Editing a nanobody against a DUF1488 domain-containing protein

The target, a DUF1488 domain-containing protein: MLRIKPDHGTITFFLASGATRQMCQLATTFNTQKQAFSYLQRHRTEFERIARARLALGELEDGVVVLSML

The starting nanobody, numbered sequentially along its chain: QLQLQESGPGLVKPSETLSLTCTVSGGSVSSSGYLWGWIRQPPGKGLEWIGHIDYSGSTDYNPSLENRVTISVDTSKNQFSLKLSSVTAADTAVYYCARFKKLSDGGMLLNYRGQGTLVTVSS

Computed backbone of the complex, before any changes:
């Protein structure tokens, strides 16, 4: 289920490329959305790679690619 | 605190146009750096991004829907809207309006979304 407001370190984002913007959710142990966002952006290339690989395998939870910290 | 509220008819006949409005409070649709848009979830199916618009009127749409979708912003009313033409039963879904934060790499972050409104396409 998508969250309406930030929830601690869980962040929802969309892949940067592709005709259909695939929704992704990254669960982190950070206490704020700002920290989680910084972590996501620091590792963005790797998360894009992992997310696209899981999408290609059809690994979705309610239409969302669910990711964990590296 | 930012709030987004969907409004519009909950029942639309096949071949007609689905029309929804999102009213924004606690923030402004004129804010740069944000995108205003729509996502939907058909019953028992996955979430689908529909499209978004920025304060200047620049749009981006899901290619599977782009020939039927128009998203507009009305800064004077602090609202944005969705029109989806030529609907069928496949367009029955819970529709959410949302604010996305632009990311420097071309992606976007889902920042806020409304509670959602069910639109049923039925005779």
């Amino acid at each position: 289920m998508l969250r309406i407001k930030p929830d601690h370190g869980t962040i929802t984002f969309f892949l940067a490329s592709g005709a259909t913007r695939q929704m992704c959710q990254l669960a982190t142990t950070f206490n704020t959305q700002k920290q989680a966002f910084s972590y996501l952006q620091r590792h963005r290339t790797e998360f894009e790679r992992i997310a696209r690989a899981r999408l290609a395998l059809g690994e979705l939870e309610d239409g969302v690619v669910v990711l964990s910290m590296l | 605190q930012l709030q987004l509220q969907e409004s519009g008819p909950g029942l639309v006949k096949p071949s007609e146009t689905l029309s929804l409005t999102c009213t924004v409070s606690g923030g402004s649709v004129s804010s740069s750096g944000y995108l205003w848009g729509w996502i939907r979830q058909p019953p028992g199916k996955g979430l689908e991004w529909i499209g978004h618009i920025d304060y200047s009127g620049s749009t981006d749409y899901n290619p599977s829907l782009e020939n039927r979708v128009t998203i507009s912003v009305d800064t004077s009313k602090n609202q944005f809207s969705l029109k989806l033409s030529s609907v069928t039963a496949a367009d029955t879904a819970v529709y959410y309006c949302a604010r996305f934060k632009k990311l420097s790499d071309g992606g976007m972050l889902l920042n806020y979304r409304g509670q959602g409104t069910l639109v049923t396409v039925s005779s």

All structures here were predicted, and the binding outcomes were computed from them rather than measured.

The first step was L109Y, and the variant's predicted grip on the target neither tightened nor loosened. In the binder's CDR3, the leucine had rested against target I11, whereas the tyrosine reached target F13 and F37. Elsewhere, a backbone hydrogen bond formed between binder L2 and target R3, while one between binder G106 and target R21 disappeared. The exchange looked even, and the starting design remained the running best.

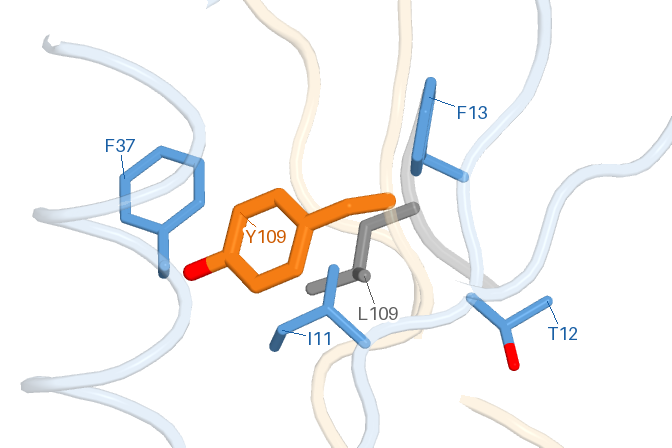
L109Y beside target I11, F13 and F37, with the old side chain in gray, the new one in orange and target residues in blue. These views use one predicted model apiece and draw its polar contacts as dashes; some don't hold up in repeat predictions, and the text doesn't count them.

The L110H variant was predicted to bind worse and was dropped. Binder L110, also in CDR3, had lain against T12 on a target strand, their backbones hydrogen-bonded. With histidine there was no reliable pose, suggesting that a polar ring suited this spot poorly.

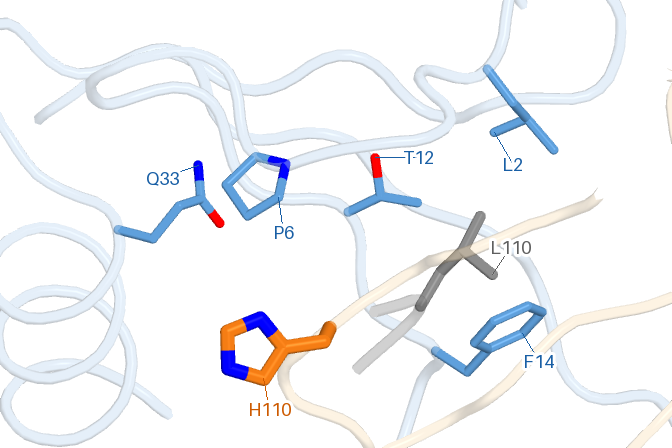
L110H overlaid on the earlier pose, near target P6, T12 and F14.

With D105A/G107E/M108V, the complex was expected to form less readily. Binder D105 had made a salt bridge with target R44, G107 had only grazed the target, and M108 had paired its backbone with target F14 while leaning on F14 and R21. The variant could not be placed with confidence, and any of the three edits might have been responsible.

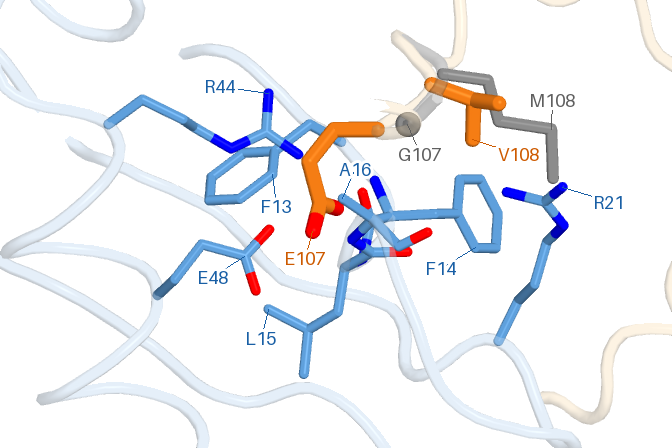
G107E and M108V overlaid on the earlier pose, with target F14, A16, R21 and R44.

After W36L/S58R/M108N, the binder showed a predicted loss in affinity relative to the running best. Neither W36 in CDR1 nor S58 in CDR2 had touched the target consistently, so a polar asparagine beside target F14 was a natural suspect. However, the variant had no dependable pose, and replacing the tryptophan could also have disturbed the nanobody's own fold.

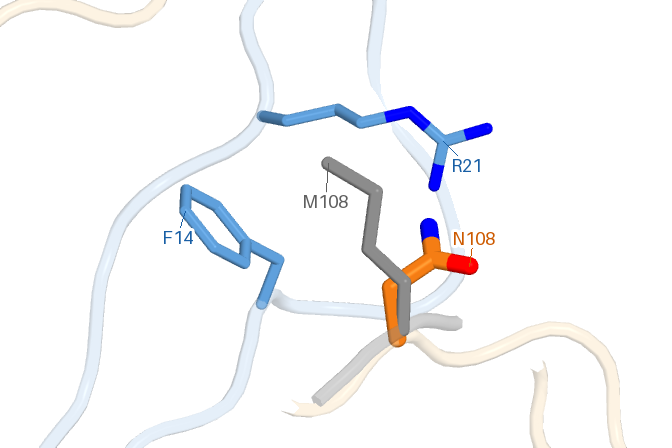
M108N overlaid on the earlier pose, beside target F14 and R21.

G106N/M108L/N111D weakened modelled binding and left the pose uncertain. Binder G106 had made a backbone hydrogen bond to target R21, and binder N111 had just brushed target P6. Losing glycine's flexibility, branching the side chain at 108 or adding a charge could each have hurt.

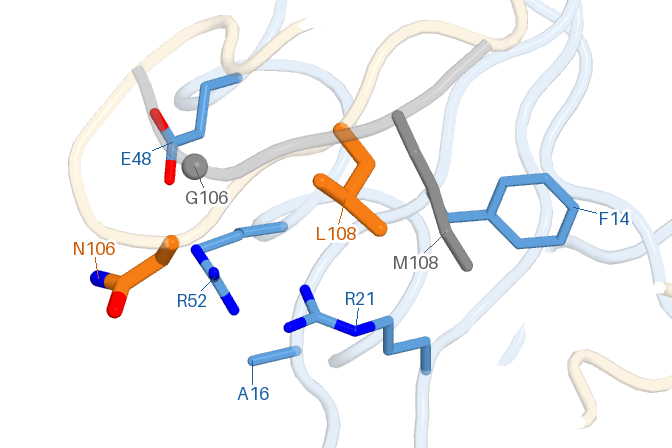
M108L and G106N with target F14, A16, R21, E48 and R52.

The predicted grip of the F100Q variant loosened, and no clear binding mode emerged. F100, early in the binder's CDR3, had sat against target F14, and a polar amide was probably a poor substitute in that ring-to-ring contact.

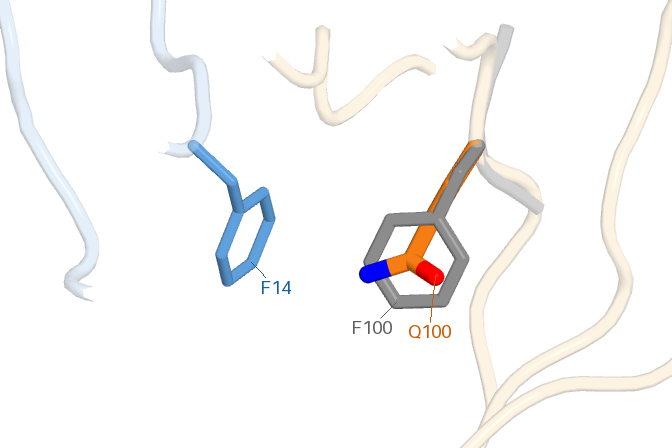
F100Q overlaid on the earlier pose, next to target F14.

The G107A/M108F/L109Y variant was predicted to bind better and became the running best. Binder A107 now rested on target A16, which the glycine had hardly reached. Binder F108 kept the backbone bond to target F14 and set an aromatic ring against F14 and R21, a plausible match for both a phenyl and a flat guanidinium group. Binder Y109 again met target F13 and F37, while binder D105 lost its packing against target R44 but kept the salt bridge. This step alone could not apportion the credit.

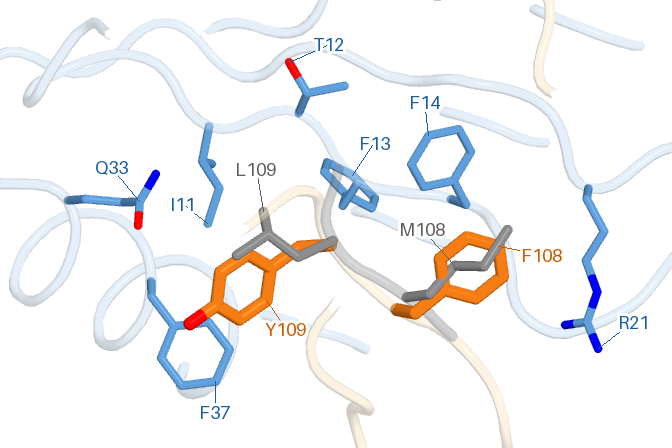
L109Y and M108F among target F13, F14, R21 and F37.

With the reversion Y109L, the complex was expected to form about as readily. In this background the leucine reached target F13 and F37, as the tyrosine had, and I11 too. Either side chain apparently served this hydrophobic patch, which pointed to G107A, M108F or both as the source of the previous gain. The running best kept Y109.

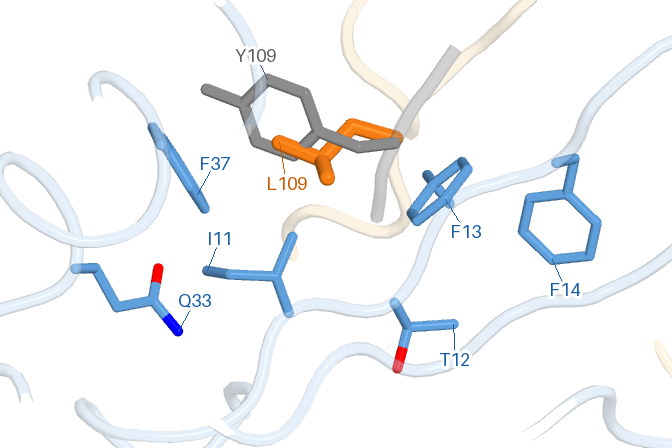
Y109L beside target I11, F13 and F37.

After L110F, the binder lost predicted affinity and had no trustworthy pose. Phenylalanine is hydrophobic, yet it fell short as histidine had. Shape therefore seemed to matter, with a ring perhaps too bulky to let the backbone pair with target T12.

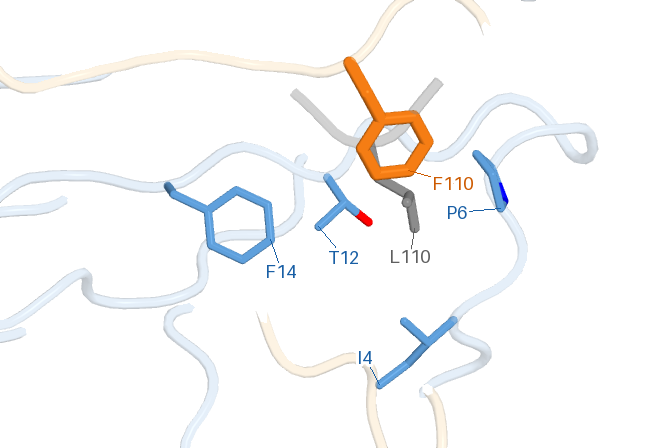
L110F near target I4, P6, T12 and F14.

F108D greatly weakened computed binding. The binder's ring had covered target F14 and R21, and although aspartate could in principle pair with the arginine, no convincing pose supported that. Putting a charge against target F14 in place of a nonpolar surface was probably costly.

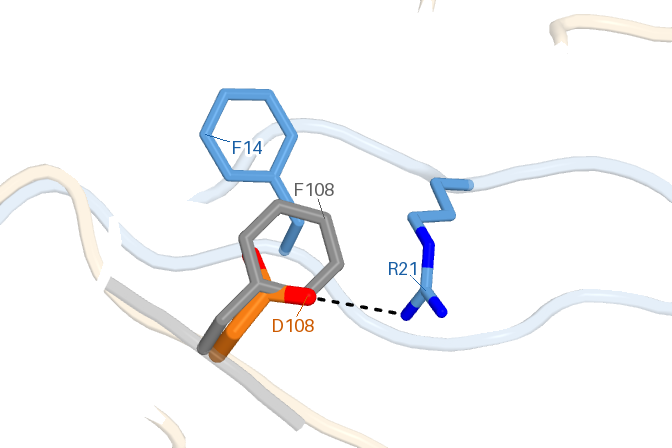
F108D beside target F14 and R21.

The modelled grip of the F108N variant loosened sharply, again without a settled pose. Since asparagine is neutral, charge alone could not explain both losses at 108. More likely, neither short polar side chain could replace the ring against target F14 and R21.

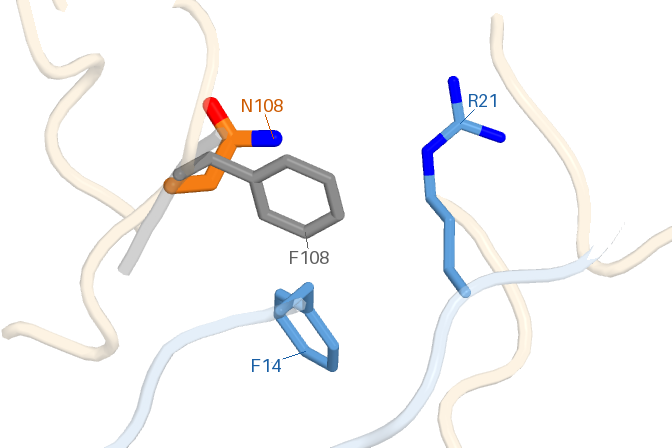
F108N beside target F14 and R21.

The F100V variant was predicted to bind far worse and was discarded. Valine kept this binder position nonpolar but was presumably too short to reach target F14, though the pose was too uncertain to confirm it. Together with the glutamine result, this argued for a large hydrophobic side chain here.

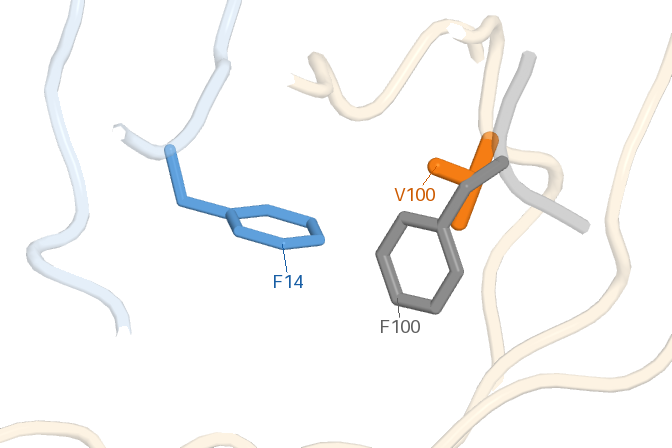
F100V next to target F14.

With L103Q/S104Q/F108M, the complex was expected to form much less readily, and its geometry was unresolved. Binder L103 had lain against F37 and Q41 on the target's helical surface, while binder S104 had no consistent partner. Methionine at 108 had been tolerated in the starting design, so a polar residue at 103 may have added to any cost of giving up the ring.

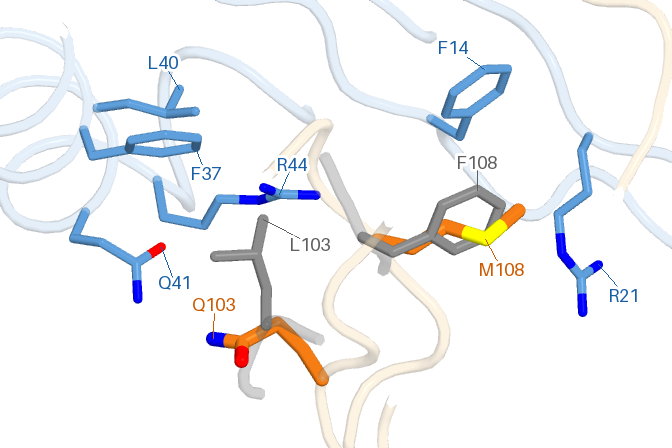
F108M and L103Q with target F14, R21, F37 and Q41.

After L103R/D105E/Y109H, the binder showed a large loss in predicted affinity. The edits put a positive charge near target R44, lengthened the acid that had paired with it, and offered target F13 and F37 a smaller, more polar ring. Without a credible pose, these possible causes could not be separated.

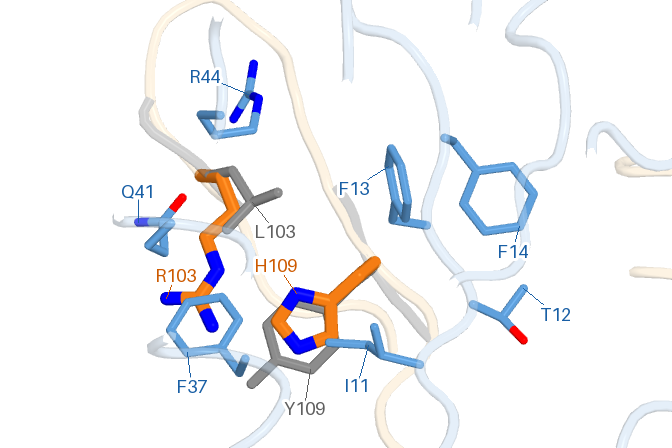
Y109H and L103R overlaid on the earlier pose, with target F13, F37, Q41 and R44.

D60Y/L103Y/N111S severely weakened predicted binding. It removed the CDR2 aspartate that had formed a salt bridge with target R21, enlarged the residue facing target F37 and Q41, and shortened the asparagine that by then hydrogen-bonded to target Q33. The binder found no definite placement, and no single edit could be blamed.

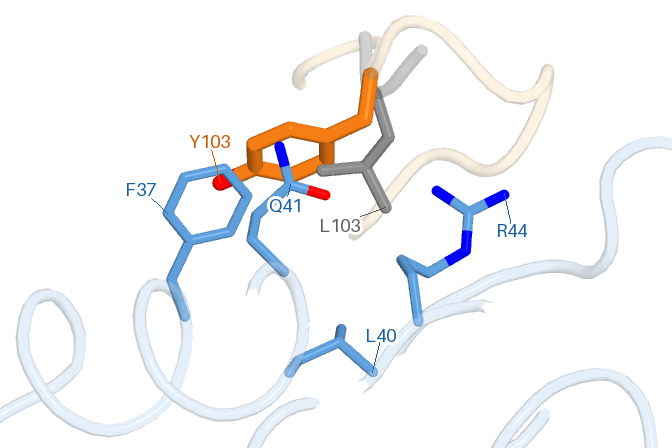
L103Y overlaid on the earlier pose, near target F37, L40, Q41 and R44.

The computed grip of the F108Y variant loosened greatly. Only a hydroxyl had been added to the ring lying on target F14 and R21, yet the pose became unreliable. The site may have had no room or polar partner for it, but the contacts did not settle the matter.

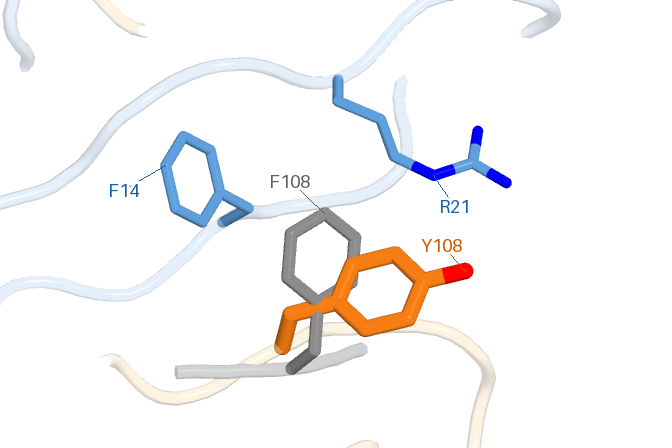
F108Y beside target F14 and R21.

The L110I variant was predicted to bind far better and was kept as the running best. The isoleucine preserved the backbone bond and packing with target T12 and also reached target F14. Beta-branched residues favor extended backbones, so it may have steadied the strand pairing in a way that leucine, histidine and phenylalanine did not.

The pose shifted as well. Binder L103 moved from target F37 to L40, binder S104 gained a hydrogen bond to target E48, and binder G106 paired its backbone with target A16. Binder D105 gave up its salt bridge to target R44 but also escaped the like charge of target E48. The gain may have owed much to this wider rearrangement.

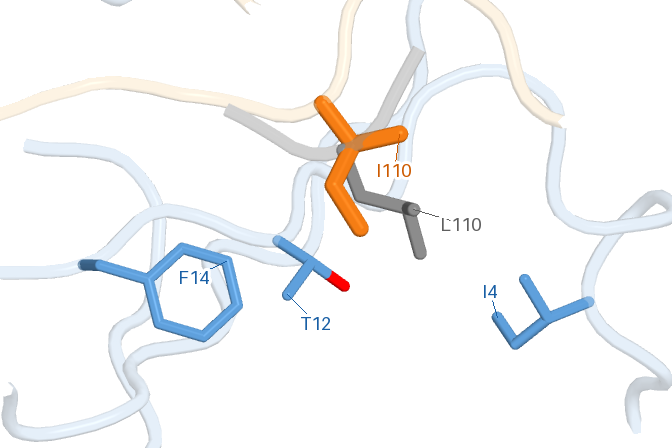
L110I with target I4, T12 and F14.

With G106D, the complex was expected to form more readily, and this variant became the running best. The aspartate retained the backbone bond to target A16 and added a salt bridge to R52 on a target helix. That attraction apparently outweighed both its closeness to the negative target E48 and the loss of binder Y109's packing against target Q41.

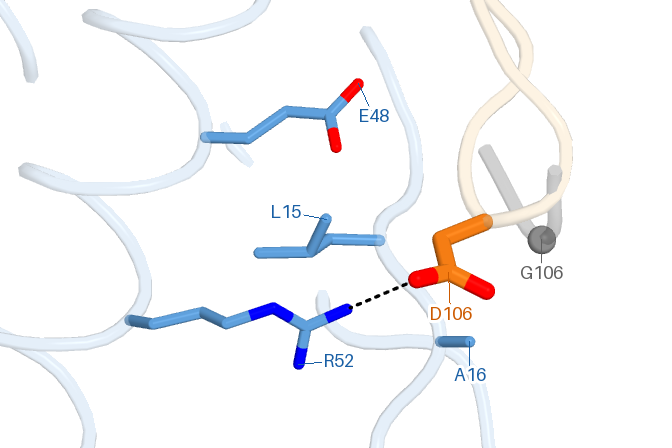
G106D among target L15, A16, E48 and R52.

After S104I, predicted affinity fell far below that of the running best. The serine had hydrogen-bonded to target E48, whereas the isoleucine only skimmed target R44. Binder D106 also lost its backbone bond to target A16 and its salt bridge to target R52, suggesting that the small polar residue had helped hold this stretch of CDR3 in place.

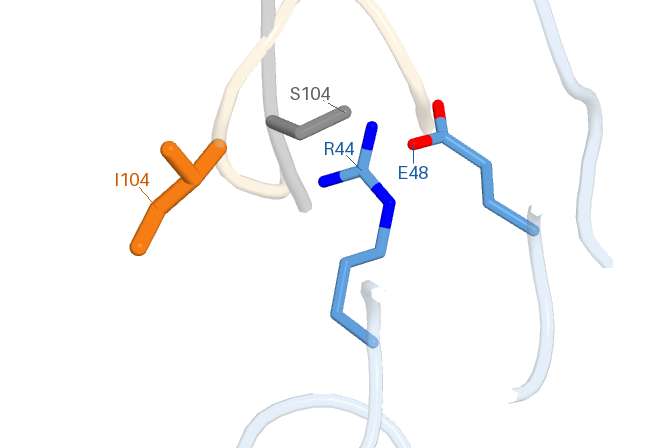
S104I near target R44 and E48.

The best design overall carried G106D/G107A/M108F/L109Y/L110I and was predicted to bind far better than the start, with a confidently modelled interface.

Its sequence: QLQLQESGPGLVKPSETLSLTCTVSGGSVSSSGYLWGWIRQPPGKGLEWIGHIDYSGSTDYNPSLENRVTISVDTSKNQFSLKLSSVTAADTAVYYCARFKKLSDDAFYINYRGQGTLVTVSS

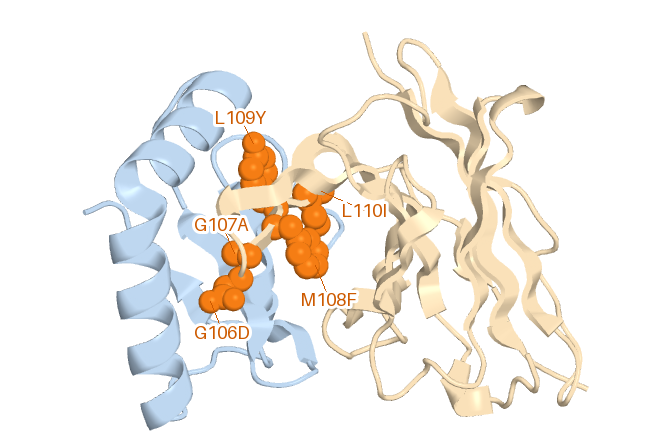
The final complex, with the target in pale blue, the binder in pale orange and side chains that differ from the start as orange spheres.

The predictions favored a CDR3 running along the target's strand, with binder positions 110, 108 and 106 bonded backbone to backbone with target T12, F14 and A16. Target F14 was the hydrophobic center, best served by phenylalanine at binder 100 and 108 and isoleucine at 110. Tyrosine or leucine at binder 109 suited target I11, F13 and F37. Alanine at 107 and leucine at 103 added nonpolar contact, though neither position was edited alone. Toward target E48 and R52, the preference turned polar, with serine at binder 104 and aspartate at 106. Outside CDR3, binder L47, W49 and P63 supplied further packing, and D60 kept its salt bridge to target R21.

The predictions disfavored short polar residues or even tyrosine at binder 108, glutamine or valine at 100, rings at 110, and a bulky hydrophobic replacement for the serine at 104.